# Nanobody mutations against a DUF2147 domain-containing protein

Target, a DUF2147 domain-containing protein: MRWLLAAFLLTAAPAQAAPSYIVGTWFGHGQPEDKSSIYIDRMRADGTWQGEYRACSKGKSSGDQIQTGRWKLDGDILTLGVETVGGQFWPRTDTYKMLAHSATAQKYLSIGRNFVYTPQRVADDFKMPSCELTS

Starting nanobody (VHH), numbered sequentially along the chain: QVQLVESGGGLVQAGGSLRLSCAASGRISSIRDMGWFRQAPGKEREFVAVVNWNSGSTDYAHSVKGRFTISRDNAKNTVYLQMNSLKPEDTAVYYCAVQQFIDGGLAKEYWGQGTQVTVSS

Predicted complex (target, then binder):
């Protein structure tokens, strides 16, 4: 028997041979004018997403939160299907319009909140920085 | 600081109906979602229903879909849960919850004290 998986291995290399530019780890601030919070978005090639958020006050964390779910990019519309917020199942869909991107940066609009975000690409093992280093 | 006041719980026979209400008050800046969760004795709190505050989109736990309906009154910062065709398995403390947008995309959540729903067989 060659590989029962041989056919599945070939089908497991689906149409998206090159990953989307959005795949990777991104670090930014919650709003352009508000430096009191920071976030990391981990966009995985399998369509899963994890958001890590930290609110900073006087150099200390005043709130940390993890959100999880899935992402889908259709043209320039990014959809986040949020599944958990702070470990609690709390389903919600958020939509964003991708305005610009490069190898190291992206710019997108939150359609529901009408805020523009400009995160930068970071290493996949990047850890949330301390609030003292961000202010 | 946000306060949530639930009402409408009680004892009902299987097959009956109840309507829960929850009003949010206090420092409400921007509601993201309001919804209902429940906790039966010895179990973890579970999601029941949510409404997106701006769009009105709803989502339901599979176990209640088709029997429960969430609705909202944006002017009163109030959410409702119409519970029909109640089953003994629906017996739980029902909690109202709200999520607000805060800085940086964080969701700040507040919980009500809960209201008991008891469905007798």
């Amino acid at each position: 028997m060659r590989w029962l998986l041989a056919a599945f291995l070939l089908t497991a290399a689906p149409a998206q041979a090159a990953p989307s530019y959005i795949v990777g780890t991104w670090f930014g601030h919650g709003q352009p004018e508000d430096k009191s919070s920071i976030y990391i978005d981990r966009m995985r090639a399998d369509g899963t997403w994890q958001g890590e958020y930290r609110a900073c006050s006087k150099g200390k964390s005043s709130g940390d939160q993890i959100q999880t779910g899935r992402w889908k990019l259709d043209g320039d519309i990014l959809t986040l299907g949020v599944e958990t917020v702070g470990g609690q199942f709390w389903p919600r869909t958020d939509t964003y319009k991708m305005l610009a991107h490069s190898a190291t940066a992206q710019k997108y609009l939150s359609i529901g909140r009408n805020f523009v975000y400009t995160p930068q690409r970071v290493a996949d093992d990047f850890k949330m920085p301390s609030c003292e280093l961000t202010s | 600081q946000v306060q949530l006041v639930e009402s409408g719980g009680g004892l009902v026979q299987a097959g009956g109906s109840l309507r829960l209400s929850c009003a949010a008050s206090g420092r409400i800046s921007s509601i993201r979602d309001m919804g209902w969760f429940r906790q039966a004795p010895g179990k973890e709190r579970e999601f029941v229903a949510v409404v997106n505050w701006n769009s009105g989109s709803t989502d339901y736990a599979h176990s209640v879909k088709g029997r429960f309906t969430i609705s909202r009154d944006n002017a009163k910062n109030t959410v409702y849960l119409q519970m029909n065709s109640l089953k003994p398995e629906d017996t739980a403390v029902y909690y109202c919850a709200v999520q607000q947008f805060i800085d940086g995309g964080l969701a700040k959540e507040y919980w009500g004290q809960g209201t008991q729903v008891t469905v007798s067989s």

All structures and binding outcomes here are computed predictions, not measurements.

## A107V

Binder A107, in CDR3, hydrogen-bonds to target Q65 through its backbone. With A107V, predicted affinity stays about level, and the starting nanobody remains the parent sequence.

Valine keeps that bond, which needs no particular side chain, while binder R32 loses a backbone hydrogen bond to target R92. The larger side chain seems to add little here.

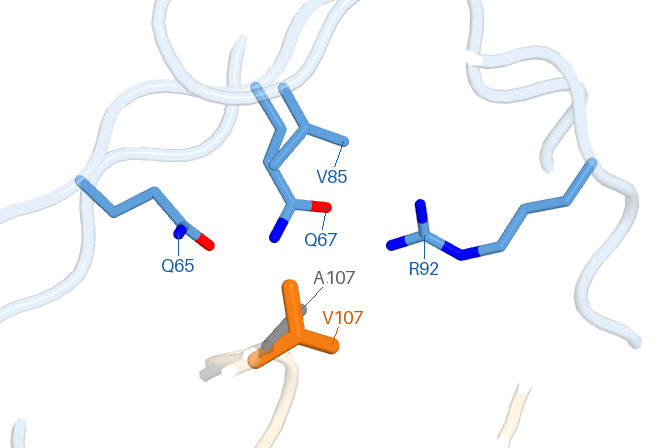
A107V, with the old side chain in gray, the new one in orange, and target Q65, Q67, V85 and R92 in blue. The close-ups each come from a single predicted structure, whose polar contacts are dashed; only those that persist from model to model count as bonds in the text.

## R32D

Binder R32, in CDR1, forms a salt bridge with target D94. It also lies against the like-charged target R92 and makes a backbone hydrogen bond to it. The sequence containing R32D is predicted to bind more tightly and becomes the parent sequence.

D32 trades these contacts for a salt bridge with target R113. Binder R45 gains a hydrogen bond to target Q88, while binder D33 and V50 lose their contacts with target R92 and W90, respectively. An acid probably suits a site flanked by two target arginines better than another arginine does.

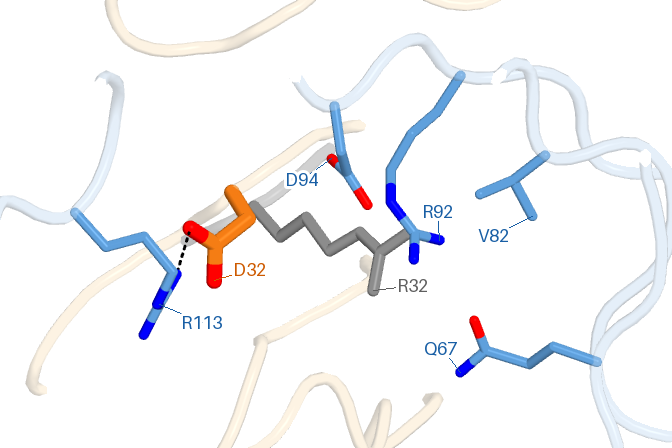
R32D with target Q67, V82, R92, D94 and R113.

## V98W+F101N

In CDR3, V98 only grazes target W90, and F101 rests against target R92 and R113. For the V98W+F101N variant, predicted binding weakens, so the pair is dropped.

W98 stays marginal, N101 touches only target R92, and binder D103 loses a backbone hydrogen bond to target S37. The cost could come from lost packing at 101, added bulk at 98, or both.

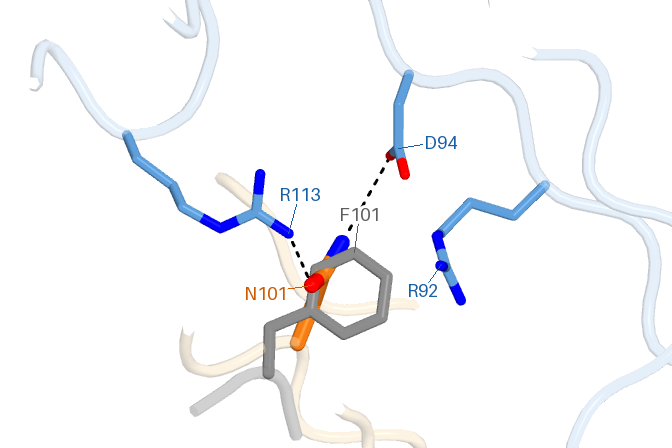
F101N with target R92, D94 and R113.

## Q99E

Binder Q99, in CDR3, sits against target W90. The predicted change in binding for Q99E is a large decrease, and the parent sequence stands.

E99 still touches W90 and adds a salt bridge with target R92, while binder D103 gains packing against target S37. However, binder D33 loses its hydrogen bond to W90. Another acid near D33 may disturb that bond, and a salt bridge need not repay the cost of stripping water from a charge.

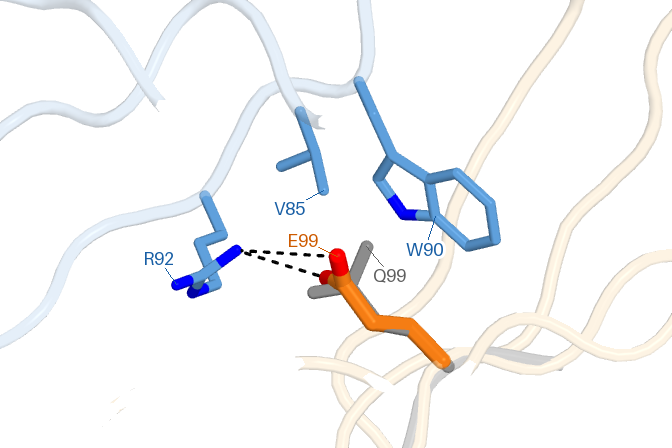
Q99E with target V85, W90 and R92.

## G105I+E109F

In CDR3, the G105 backbone hydrogen-bonds to target Q67, and E109 leans on target W90. With G105I+E109F, predicted affinity falls far below that of the parent sequence, and neither mutation is kept.

I105 contacts target G30, S37, I38 and Y53, and F109 contacts target V85 and W90. The Q67 bond disappears, as do the links from binder D103 to target Q31 and binder R45 to target Q88. The extra packing apparently cannot replace these polar contacts, though the two mutations' effects cannot be separated.

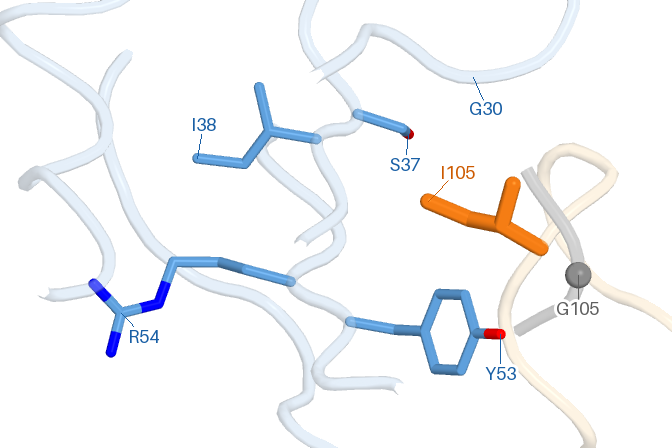
G105I with target G30, S37, I38, Y53 and R54.

## A107V on the R32D background

With R32D in place, binder A107 still makes its backbone hydrogen bond to target Q65. The sequence containing A107V is now predicted to bind more tightly and becomes the parent sequence.

The bond persists, binder F101 gains contact with target F115, and binder D103 loses its backbone hydrogen bond to target S37. Valine makes no new contact itself, so it may act through the shape of CDR3. Its effect appears to depend on residue 32, the only difference from the earlier A107V design.

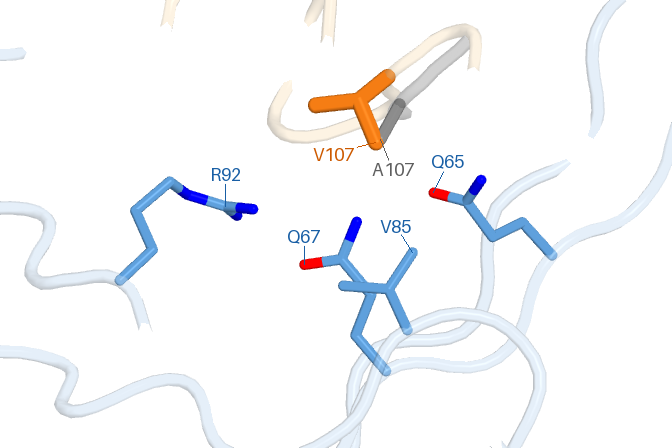
A107V with target Q65, Q67, V85 and R92.

## F101I

Binder F101 now lies against target R113 and F115. For the F101I variant, predicted binding strength holds about steady, and the parent sequence keeps F101.

I101 touches target R92 and R113, binder V107 reaches target V85, and binder D103 bonds to target S37 through its backbone instead of its side chain. An aliphatic group seems to serve about as well as a ring here.

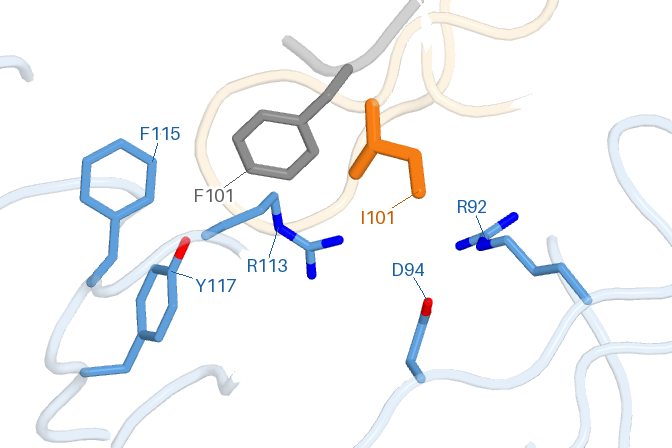
F101I with target R92, D94, R113, F115 and Y117.

## F101D+G105E

Binder F101 contacts target R113 and F115, and the binder's G105 backbone bonds to target Q67. The computed effect of F101D+G105E is a large loss of binding, so the design is set aside.

D101 keeps contact with R113 and forms a salt bridge to it. E105 meets target Y53 but loses the Q67 bond, and binder D103 loses its hold on target G30 and Q31. This echoes the G105I design, suggesting that a side chain at 105 displaces the loop, although F101D may also contribute.

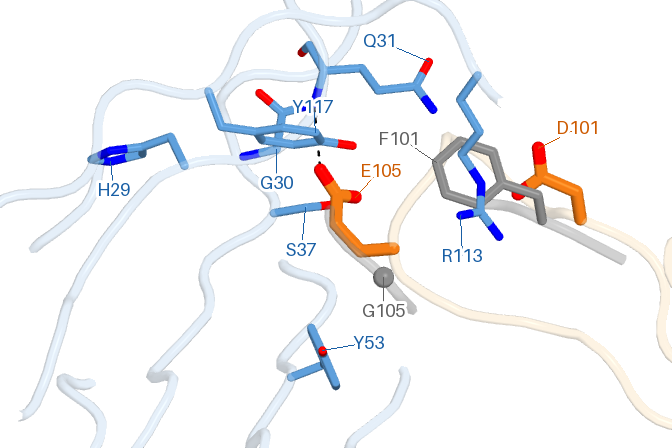
F101D+G105E with target G30, Q31, S37, Y53 and R113.

## D33N+E109S

Binder D33, in CDR1, touches and hydrogen-bonds to target W90, which binder E109 also contacts. With D33N+E109S, predicted affinity improves, and both mutations enter the parent sequence.

N33 keeps only the hydrogen bond, and S109 stays against W90. Target R92 gains a hydrogen bond from the binder's G105 backbone and loses one from binder Q99, while binder D32 comes near the like-charged target D94. Neutral side chains plausibly suit the tryptophan's surroundings better than acids, but neither mutation can be credited alone.

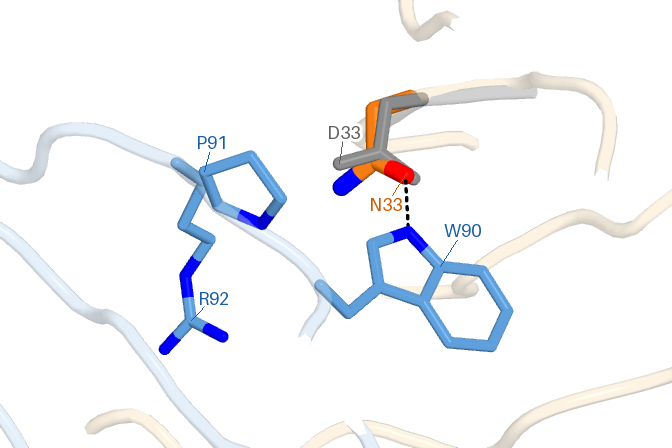
D33N with target W90, P91 and R92.

## S109T

Binder S109 rests on target W90. The sequence containing S109T is predicted to bind more loosely, so serine stays.

T109 also touches W90, and binder D32 gains a salt bridge with target R92, so the contacts do not explain the loss. Threonine's branched side chain may fit the loop less comfortably.

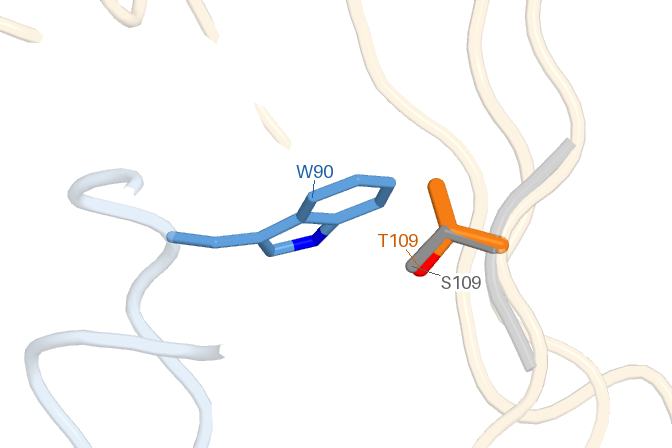
S109T with target W90.

## Q99L+G105L

Binder Q99 contacts target W90, and the binder's G105 backbone bonds to target Q67 and R92. For the Q99L+G105L variant, modelled binding strength drops sharply, and the parent sequence is unchanged.

L99 still meets W90. L105 touches target Q65 but loses both backbone bonds, and binder G104 loses its own to target Y117. Binder D32 is no longer close to target D94. Glycine probably allows a turn that larger residues disfavor, though Q99L may share the cost.

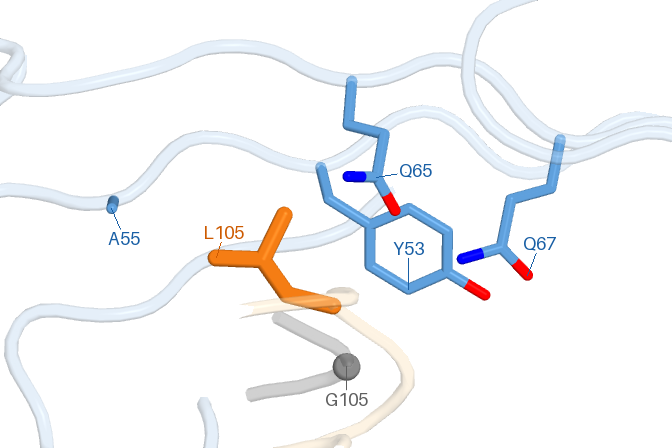
G105L, with the old binder laid onto the new pose, beside target Y53, A55, Q65 and Q67.

## A97T

Binder A97, at the base of CDR3, sits against target W90. The predicted change for A97T is a large decrease in binding, and alanine is retained.

T97 still touches W90, but binder N33 loses its hydrogen bond to that residue, and binder D32 no longer lies near target D94. The larger side chain may nudge the tryptophan out of a snug fit.

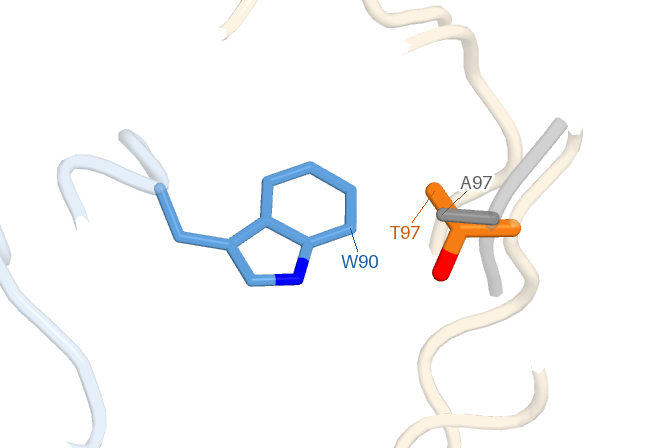
A97T with target W90.

## D103S

Binder D103, in CDR3, touches target G30 and Q31, hydrogen-bonds to the Q31 backbone and to target S37, and lies near the like-charged target D34. With D103S, predicted affinity is roughly retained, and the parent sequence stays as it is.

S103 keeps only the S37 bond, and binder G104 loses its backbone bond to target Y117. Relief from charge repulsion may offset the lost contacts.

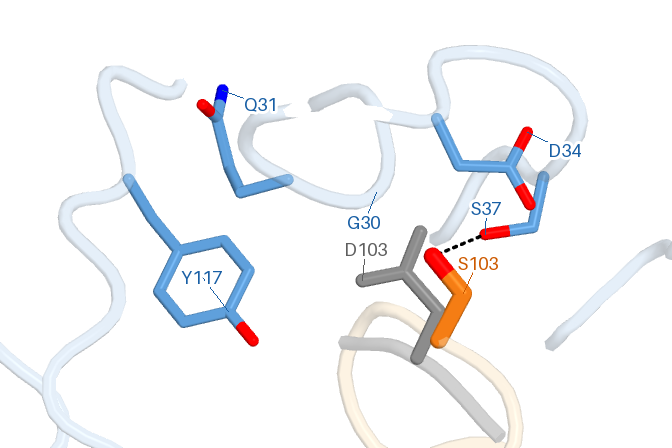
D103S with target G30, Q31, D34, S37 and Y117.

## S30G+S109G

Binder S30, in CDR1, only brushes target R113, while binder S109 contacts target W90. The sequence containing S30G+S109G is predicted to bind about as tightly as the parent sequence and is not carried forward.

G30 has no lasting target contact, and G109 scarcely reaches W90. Neither serine side chain appears essential, although opposing effects could cancel.

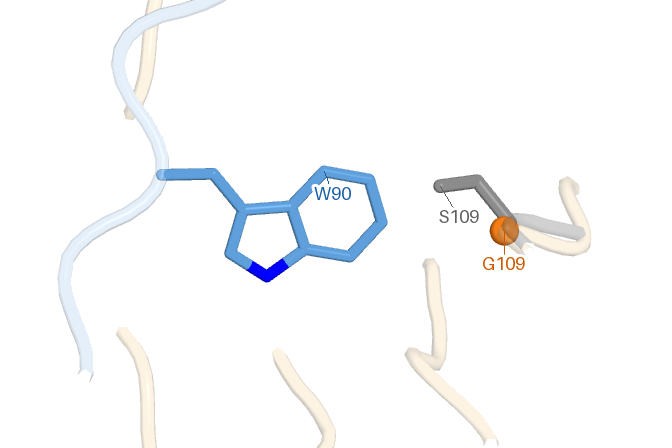
S109G with target W90.

## V98K

Binder V98 makes only glancing contact with target W90. For the V98K variant, computed binding strength declines, so valine stays.

K98 is just as peripheral. Binder I31 gains contact with target R113, but binder D32 loses its R113 salt bridge and its proximity to target D94, and binder N33 loses its bond to W90. Valine may support the neighboring loops, which would also fit the V98W+F101N result.

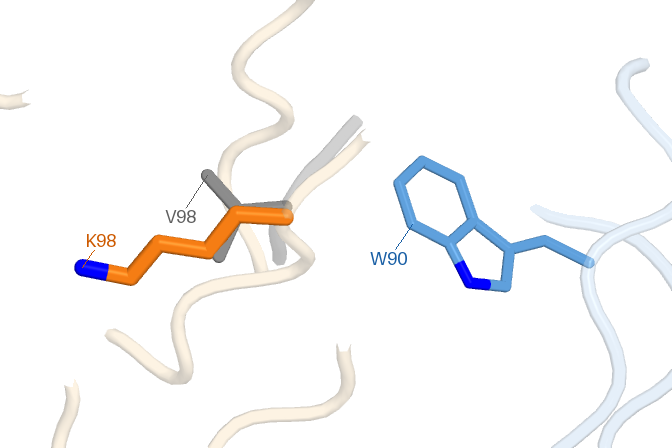
V98K with target W90.

## D59G

Binder D59, in CDR2, lies against target P91. The predicted effect of D59G is a decrease in binding, and the mutation is dropped.

G59 makes no stable target contact, and binder N33 loses its hydrogen bond to target W90. Removing the side chain probably loosens the hold on the target's W90–P91 segment.

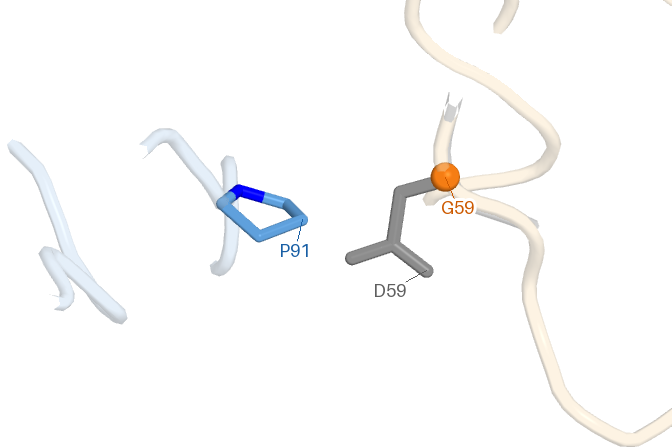
D59G with target P91.

## R32D+D33N+A107V+E109S

The best design overall carries these four mutations. It is predicted to bind far better than the starting nanobody, and its interface is modelled with confidence.

Final sequence: QVQLVESGGGLVQAGGSLRLSCAASGRISSIDNMGWFRQAPGKEREFVAVVNWNSGSTDYAHSVKGRFTISRDNAKNTVYLQMNSLKPEDTAVYYCAVQQFIDGGLVKSYWGQGTQVTVSS

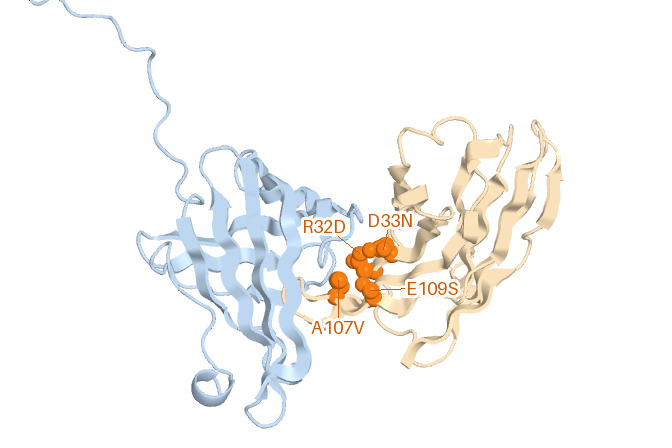
The whole final complex, with the target in pale blue, the binder in pale orange, and side chains that differ from the start as orange spheres.

## What this target wants from a binder

The predictions favor a close, uncharged pocket around target W90, built from binder F37, W111, a small A97, and polar N33, Q99 and S109. Binder R45, F47 and D59 hold the adjoining target Q88, F89 and P91. Every design that loses the hydrogen bond from binder position 33 to W90 has weaker predicted binding.

Near target R113, the models prefer aspartate to arginine at binder position 32 and accept either phenylalanine or isoleucine at 101. Further along CDR3, they favor backbone hydrogen bonds from G104 and G105, with L106 against target Y53, A55 and Q65, and valine at 107 once D32 is present. Binder position 103 takes aspartate or serine.

The predictions argue against threonine at binder positions 97 or 109, lysine at 98, glutamate at 99 and glycine at 59. They also disfavor replacing G105, although each such design carries a second mutation. New salt bridges or extra packing do not rescue predicted binding when the hydrogen bonds from positions 33 or 105 are lost.